Designing a nanobody against a Cytobacillus tetratricopeptide repeat protein

The target is a tetratricopeptide repeat group 5 domain-containing protein from Cytobacillus.

Target sequence: MQDEIMEALRLRKQGEWLLSNQLFLKMLESFPDDANLLYQSAWSYDLLGEERKAVPLYEKAIQKGLKEDLEGAYIGLGSTLRTLGEYEKSKAVLEEGFHQFPHNGALVTFLAMTLYNLGEHELAMNHLLRLLANTSRDESITAYQEAIHFYREQLNKTWE

Starting nanobody, numbered sequentially along the chain: EVQLVESGGGVVQPGGSLRLSCAASGFTISAVLMYWYRQAAGIERELIARISVSGTISYVDSVKGRFTISRDNSENTMYLQMNSLRAEDTGLYYCAKGAFSPHPDVEFIWGQGTLVTVSS

The two are predicted to dock like this:
């Protein structure tokens, strides 16, 4: 099984996405509850543009206790649900991922996109401005870090 | 070597039609996600259409009903049939292999583009 996983990953890296998908699915027939195989199979469907097939595999991978790259699984499921227009489910998944991995900038970035789709624009901006202020290496941004943090929490407030 | 070559661009009057081709080499076009994009001068590339491995097709609203994506697996070629062309369809048209995957390190492979000019 380990050699077959390495071959499927090699094919993925080489851009042979359908062949890689087929190998993961064959392994999954033998080990249907293996969380990593479920996750890798979901990933392989995303690369094929088969989002509806990817979703249940992501969900089962998390349910079966995926450990390695769990952050990636939350991002993957959340983003895939978003592309399908399942915005409330996407939000729930990404919020759960954010709760467990609050420092993952990619996770909060995908969450902000889903929040935008739901019309929660102020919260989306709050998340993105926080991330920008905390992670930017641009001195023109970091010079305003305290102001960005202050305003991101009260974007609609006017001051007299 | 993985390569995409677009062809079929040209000058056409409004209301006219063109058929673009995207010839792929180094991979099987039906085994990957494929896209058409376009780029007007001074603007970032915009998505036009996507075809999945299973053949599921989607278009952006601005071209829906006017453009048709297809592929010919025996020729390893993807097509874009463009009808009812408008001045705003002018631009450089690219095909691409890639995925809007939430996974890191997915590389998009682009062609060099083919120019479409809709003269008013």

Nothing here has been measured at the bench: all structures and effects on binding are computed predictions.

The first mutant, Ser52Leu/Gly98Phe, ranks far worse than the starting nanobody. The binder's Ser52, in CDR2, rests against the target's Gly49 and hydrogen bonds to its Glu50, while Gly98, in CDR3, only grazes the target's Trp17. With both small residues swapped for bulky hydrophobic ones, no reliable binding pose emerges. Crowding is plausible, but there are no new contacts to check it against. The start remains the parent sequence, the best design so far and the base for the next mutant.

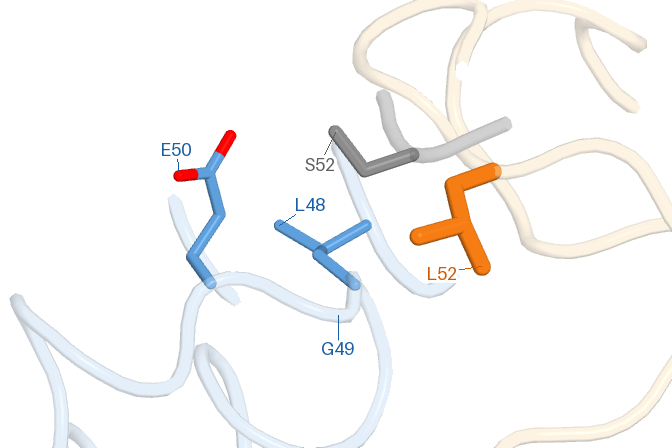
Ser52Leu, with the old side chain in gray, the new one in orange and the target's Leu48, Gly49 and Glu50 in blue. Dashes in these pictures mark polar contacts in a single prediction; the text follows the consensus of the predictions, so the two can differ.

With Ser52Asp/Pro102Leu, predicted affinity is lower. Asp52 still touches the target's Gly49, but it replaces the hydrogen bond to Glu50 with a negative charge beside that glutamate, and the backbone of binder Ser54 lets go of Glu50 too. In CDR3, Pro102 lies against the target's helical Ile75, Gly76 and Ser79, whereas Leu102 meets Phe110. Charge repulsion is a likely cost, though either mutation could contribute.

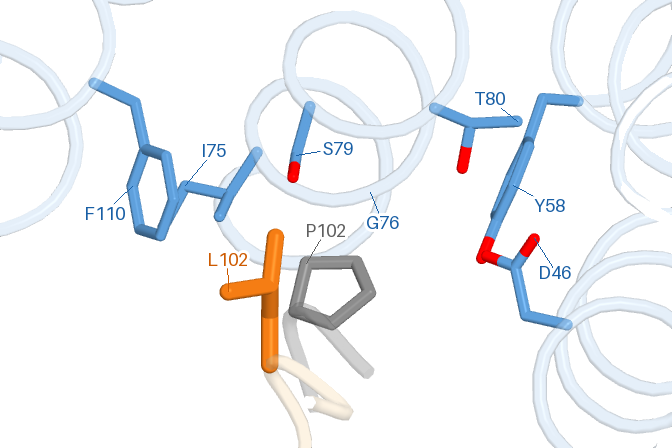
Pro102Leu among target residues including Ile75, Gly76, Ser79 and Phe110.

The CDR1 pair Ala31Phe/Leu33Lys comes out far behind in the prediction. In the parent sequence, Ala31 touches the target's Leu18 and Leu33 covers its Gly49. The mutant cannot be placed on the target with any confidence, so we can only suspect that the large ring, the new charge or both fit these nonpolar contacts poorly.

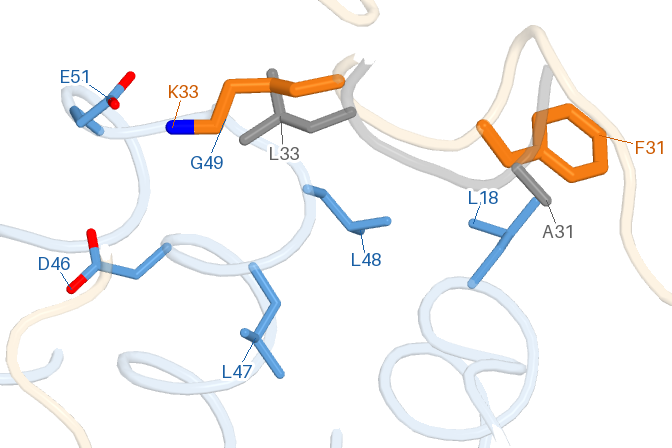
Ala31Phe and Leu33Lys, with target residues including Leu18 and Gly49.

Ser54Thr/Ala99Val sharply reduces predicted binding. In CDR2, Thr54 keeps the side-chain hydrogen bond to the target's Glu50 but loses the backbone one. In CDR3, Val99 contacts the target's Trp17 and Leu47, as alanine does. Elsewhere, binder Ser52 loses its bond to Glu50, and binder Ala31 and Val53 come away from the target's Leu18. Both new side chains branch close to the backbone, which may unsettle the fit of their neighbors.

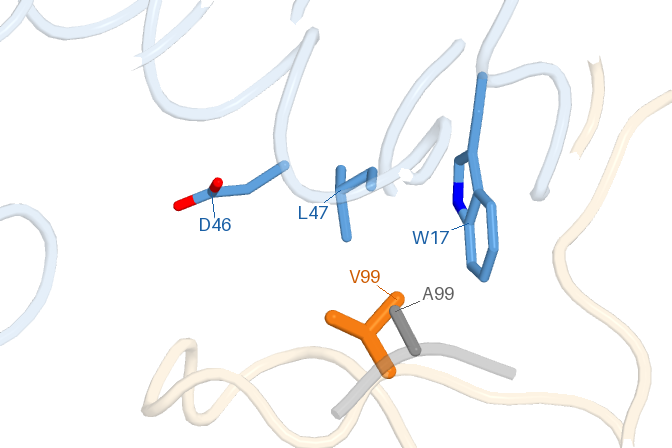
Ala99Val beside the target's Trp17, Asp46 and Leu47.

Arg50Phe/Ser52Arg ranks worse than the parent sequence. Arg50, in CDR2, hydrogen bonds to the backbone of the target's Gly49 and forms a salt bridge with its Glu51. Phe50 makes no lasting contact, and Arg52 takes over both interactions. However, the pose shifts: binder Val53 loses its contact with target Leu18 and its backbone bond to Leu48, and binder Ser54 loses its backbone bond to Glu50. It seems to matter where the arginine reaches from.

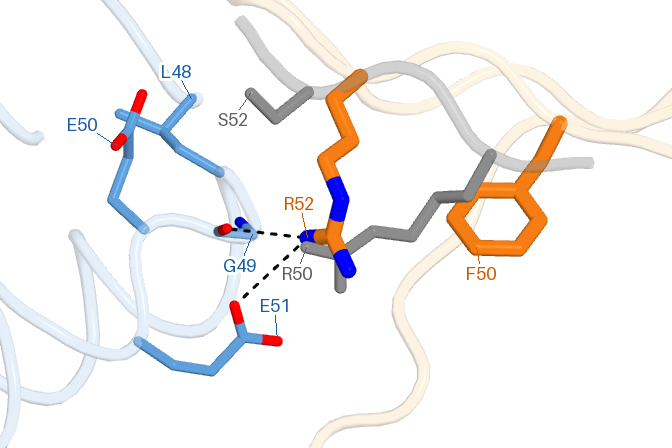
Arg50Phe and Ser52Arg, with the target stretch from Leu48 to Glu51.

Ser52Asn on its own gives higher predicted affinity. Asn52 stays against the target's Gly49 and hydrogen bonds to its backbone, in place of serine's bond to Glu50. The neutral amide reaches a little farther than a hydroxyl, which probably suits this acidic loop while leaving the binder's Arg50 in place. Binder Pro102 also picks up a contact with the target's Phe110. This mutant becomes the parent sequence.

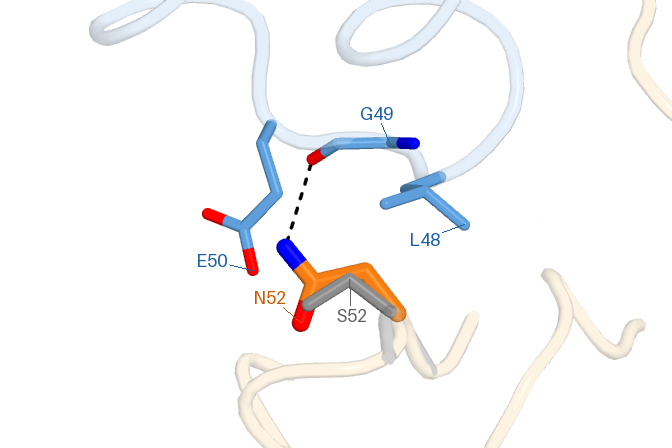
Ser52Asn next to the target's Leu48, Gly49 and Glu50.

Ala31Asn leaves predicted binding essentially unchanged. Either side chain leans on the target's Leu18, and the amide finds no new partner. Position 31 appears to tolerate a modest polar residue, but the parent sequence keeps alanine.

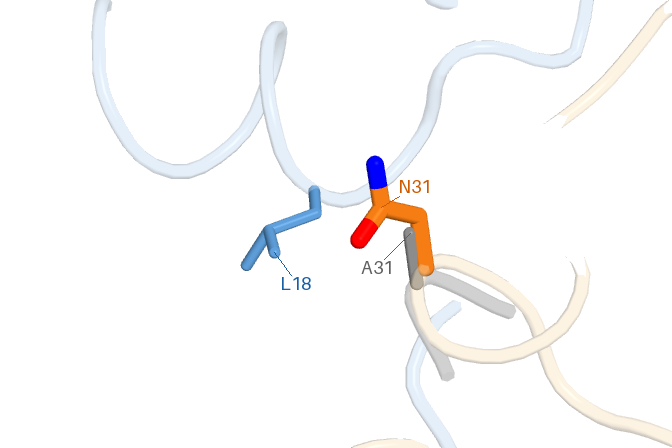
Ala31Asn and the target's Leu18.

Val53Tyr/Ser54Arg falls behind in the prediction. In CDR2, Tyr53 spreads over the target's Leu18, Leu48 and Glu50 and hydrogen bonds to Glu50, but valine's backbone-to-backbone bond with Leu48 is gone. Arg54 trades serine's hydrogen bonds to Glu50 for a salt bridge, which also puts it near the target's positively charged Lys53. Meanwhile, binder Arg50 and Asn52 lose their bonds to the target's Gly49 backbone, and binder Ala31 leaves Leu18. The new side-chain contacts apparently do not repay the lost grip on the backbone.

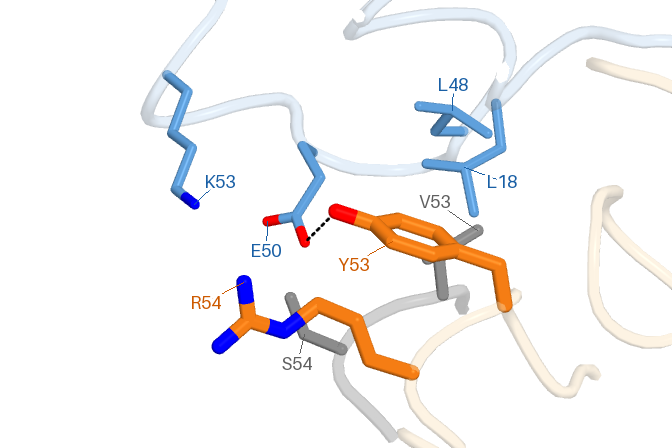
Val53Tyr and Ser54Arg with the target's Leu18, Leu48, Glu50 and Lys53.

For Arg50Tyr/Lys97Asn, predicted affinity is much lower, and there is no dependable pose to inspect. Lys97, in CDR3, only brushes the target's Gly15 and Trp17 in the parent sequence, whereas Arg50 holds its Gly49 and Glu51. Tyrosine cannot form that salt bridge, so it is the likelier cause, although the pair does not separate the two effects.

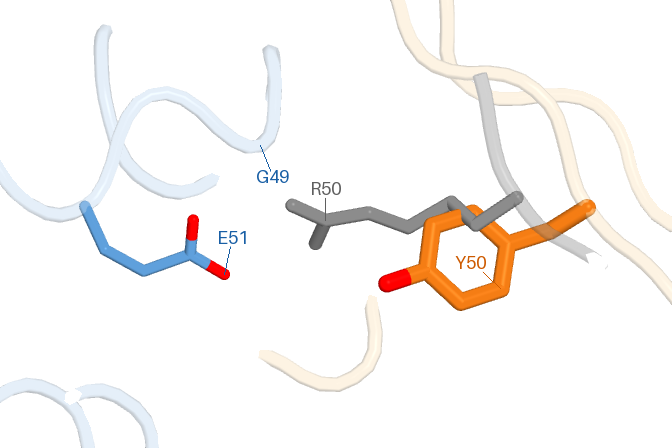
Arg50Tyr alongside the target's Gly49 and Glu51.

Ser101Asn/Pro102Gly, in CDR3, improves predicted binding. Ser101 scarcely reaches the target's Asp46 and Leu47, but Asn101 hydrogen bonds to its Asp46, Ser79 and Thr80. Gly102 gives up most of proline's contact with the target's Ile75, Gly76, Ser79 and Phe110. Binder Lys97 also settles against target Trp17, while binder Leu33 loses a contact with target Leu48. A flexible glycine may help the asparagine reach its polar partners, and both mutations enter the parent sequence.

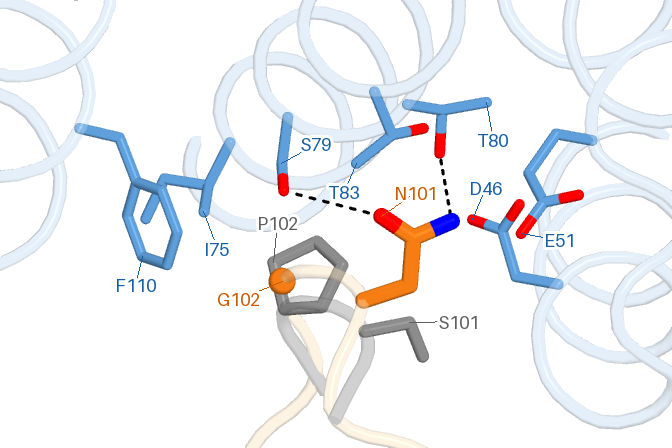
Ser101Asn and Pro102Gly, with target residues including Asp46, Ser79, Thr80 and Phe110.

Asn52Ser/Gly102Pro restores two original residues and ranks worse. Ser52 again bonds to the target's Glu50 instead of the Gly49 backbone, and Pro102 sits against target Phe110. The result agrees with the earlier preference for Asn52, so it does not tell us whether proline carries a cost of its own.

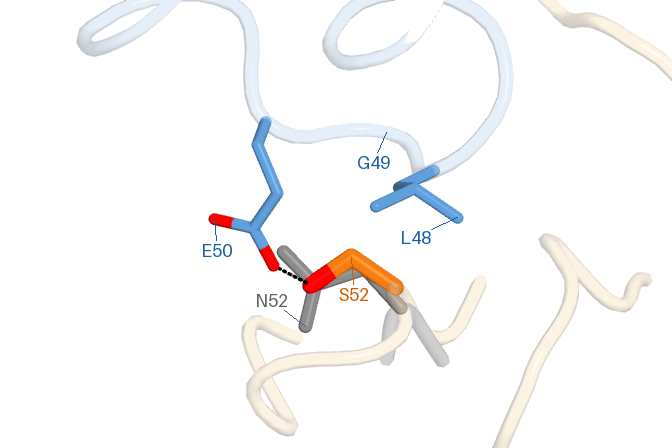
Asn52Ser with the target's Leu48, Gly49 and Glu50.

Predicted binding is greatly reduced by Val32Tyr/Arg50Lys. In CDR1, Tyr32 keeps valine's contact with the target's Trp17, and also touches Gly15 and bonds to its backbone. Lys50 retains the salt bridge to target Glu51 but not the bond to the Gly49 backbone. Binder Pro104 gains a contact with target Trp43, and binder Lys97 leaves Trp17. Charge alone may be no substitute for arginine's broad, hydrogen-bonding head, though the bulkier Tyr32 could also be responsible.

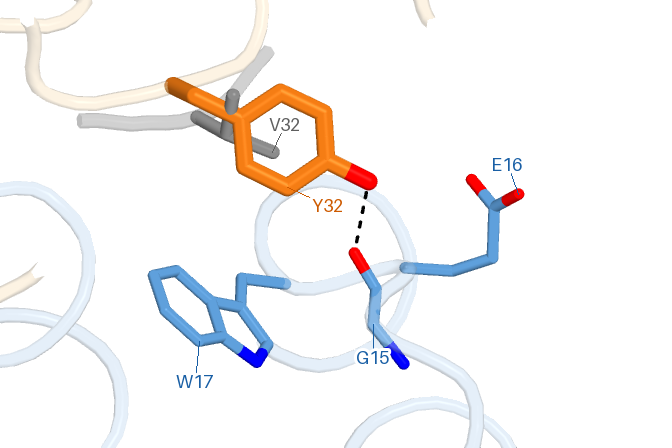
Val32Tyr near the target's Gly15, Glu16 and Trp17.

Ala99Ser comes out about level with the parent sequence in the prediction and is not kept. Serine holds on to the target's Leu47 but loses Trp17, which suggests that this position need not touch the tryptophan.

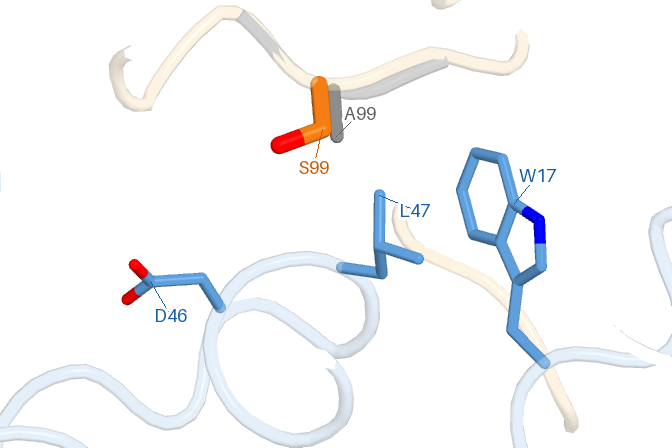
Ala99Ser with the target's Trp17, Asp46 and Leu47.

Arg50Tyr/Asn101Pro ranks far worse and yields no trustworthy pose. It removes the arginine that holds the target's Gly49 and Glu51, along with the amide that bonds to its Asp46, Ser79 and Thr80. Proline also constrains the backbone and cannot donate a hydrogen bond. Losing polar anchors in both CDR2 and CDR3 is a reasonable explanation.

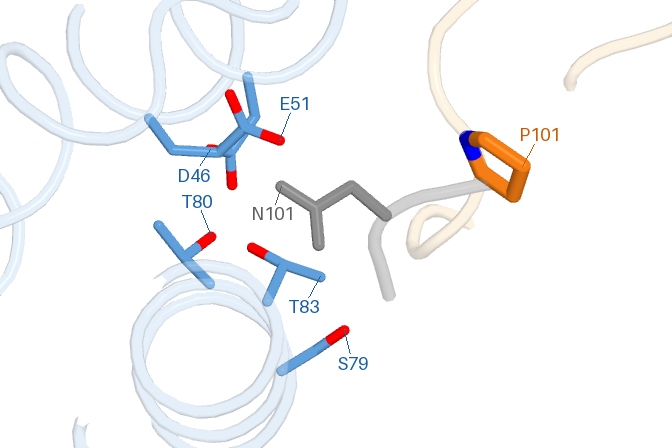
Asn101Pro amid target residues including Asp46, Ser79 and Thr80.

Ala99Tyr/Phe100His comes out ahead in the prediction. Tyr99 lies against the target's Asp46 and Leu47, where alanine touches Trp17 and Leu47. Phe100 has no consistent partner, and His100 only skims the target's Glu51 and Thr83. The rest of CDR3 adjusts: Asn101 leaves target Asp46 and gains a bond to the Ser79 backbone, Pro104 meets target Trp43, and Lys97 comes off Trp17. The gain may reflect a better seating of the whole loop, and neither mutation can claim it alone. Both join the parent sequence.

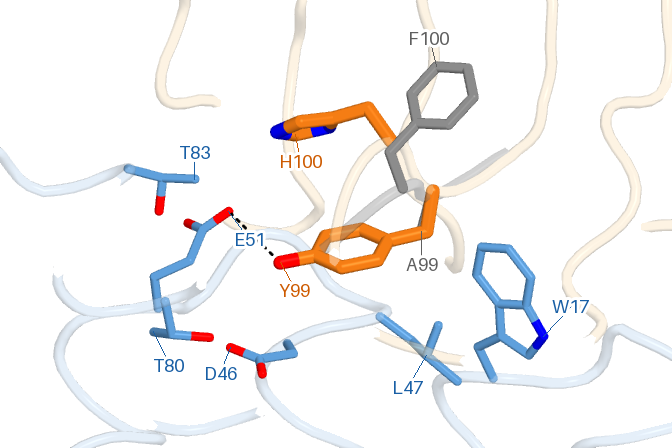
Ala99Tyr and Phe100His, with target residues including Asp46, Leu47, Glu51 and Thr83.

With Arg50Asn/Lys97Gln, predicted affinity is far lower. Asn50 makes no stable contact, so the bond to the target's Gly49 and the salt bridge to its Glu51 disappear. Gln97 touches target Trp17 where lysine touches Gly15, and binder Tyr99 also reaches Trp17. The missing arginine probably outweighs these additions.

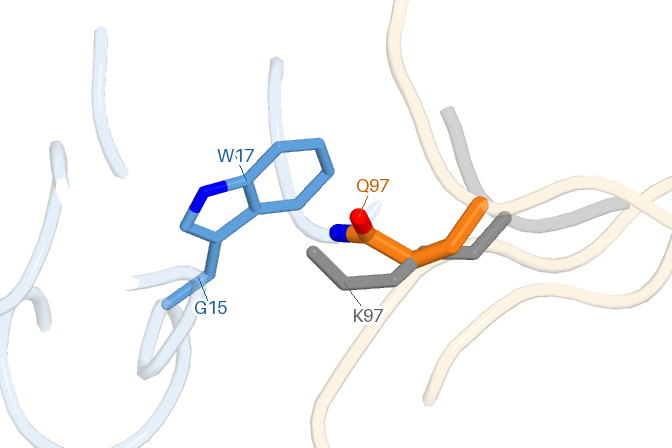
Lys97Gln beside the target's Gly15 and Trp17.

The best design overall is Ser52Asn/Ala99Tyr/Phe100His/Ser101Asn/Pro102Gly. It ranks far better than the start, and its interface is predicted with confidence.

Final nanobody: EVQLVESGGGVVQPGGSLRLSCAASGFTISAVLMYWYRQAAGIERELIARINVSGTISYVDSVKGRFTISRDNSENTMYLQMNSLRAEDTGLYYCAKGYHNGHPDVEFIWGQGTLVTVSS

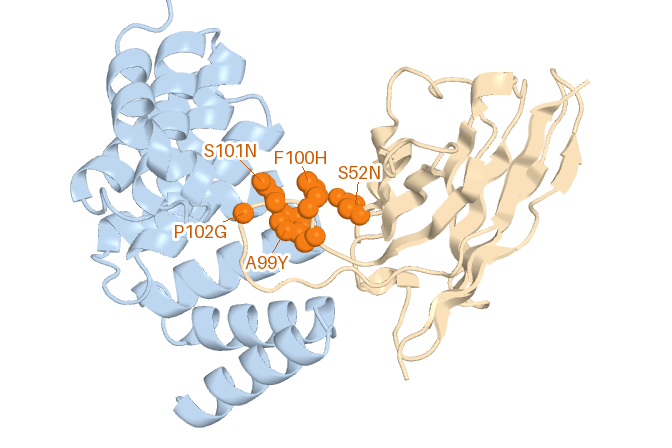
The final complex, with the target in pale blue, the binder in pale orange and the side chains that differ from the start as orange spheres.

The predictions favor a binder whose CDR2 grips the target from Leu48 to Glu51, backbone included. Arg50 pairs with the target's Glu51 and bonds to its Gly49, and the neutral amide of Asn52 bonds to the same glycine. Compact Val53 and Ser54 hold the target's Leu48 backbone and Glu50 respectively. Beside them, the binder's nonpolar Ala31, Val32, Leu33 and Val106 cover the target's Leu18, Trp17 and Gly49.

In CDR3, the predictions favor Tyr99 against the target's Asp46 and Leu47, paired with His100, and a hydrogen-bonding Asn101 at the target's Ser79, paired with flexible Gly102. The binder's His103 bonds to the target's Trp43, Asp46 and Tyr58, and Pro104 rests on Trp43, though no mutant probes either position.

The clearest thing to avoid is replacing the binder's Arg50: every mutant that does so ranks worse, even with lysine, although each carries a second mutation. Paired mutations also argue against a negative charge at binder position 52, and against bulky replacements at 52 to 54 that disturb the hydrogen bonds to the target's acidic loop.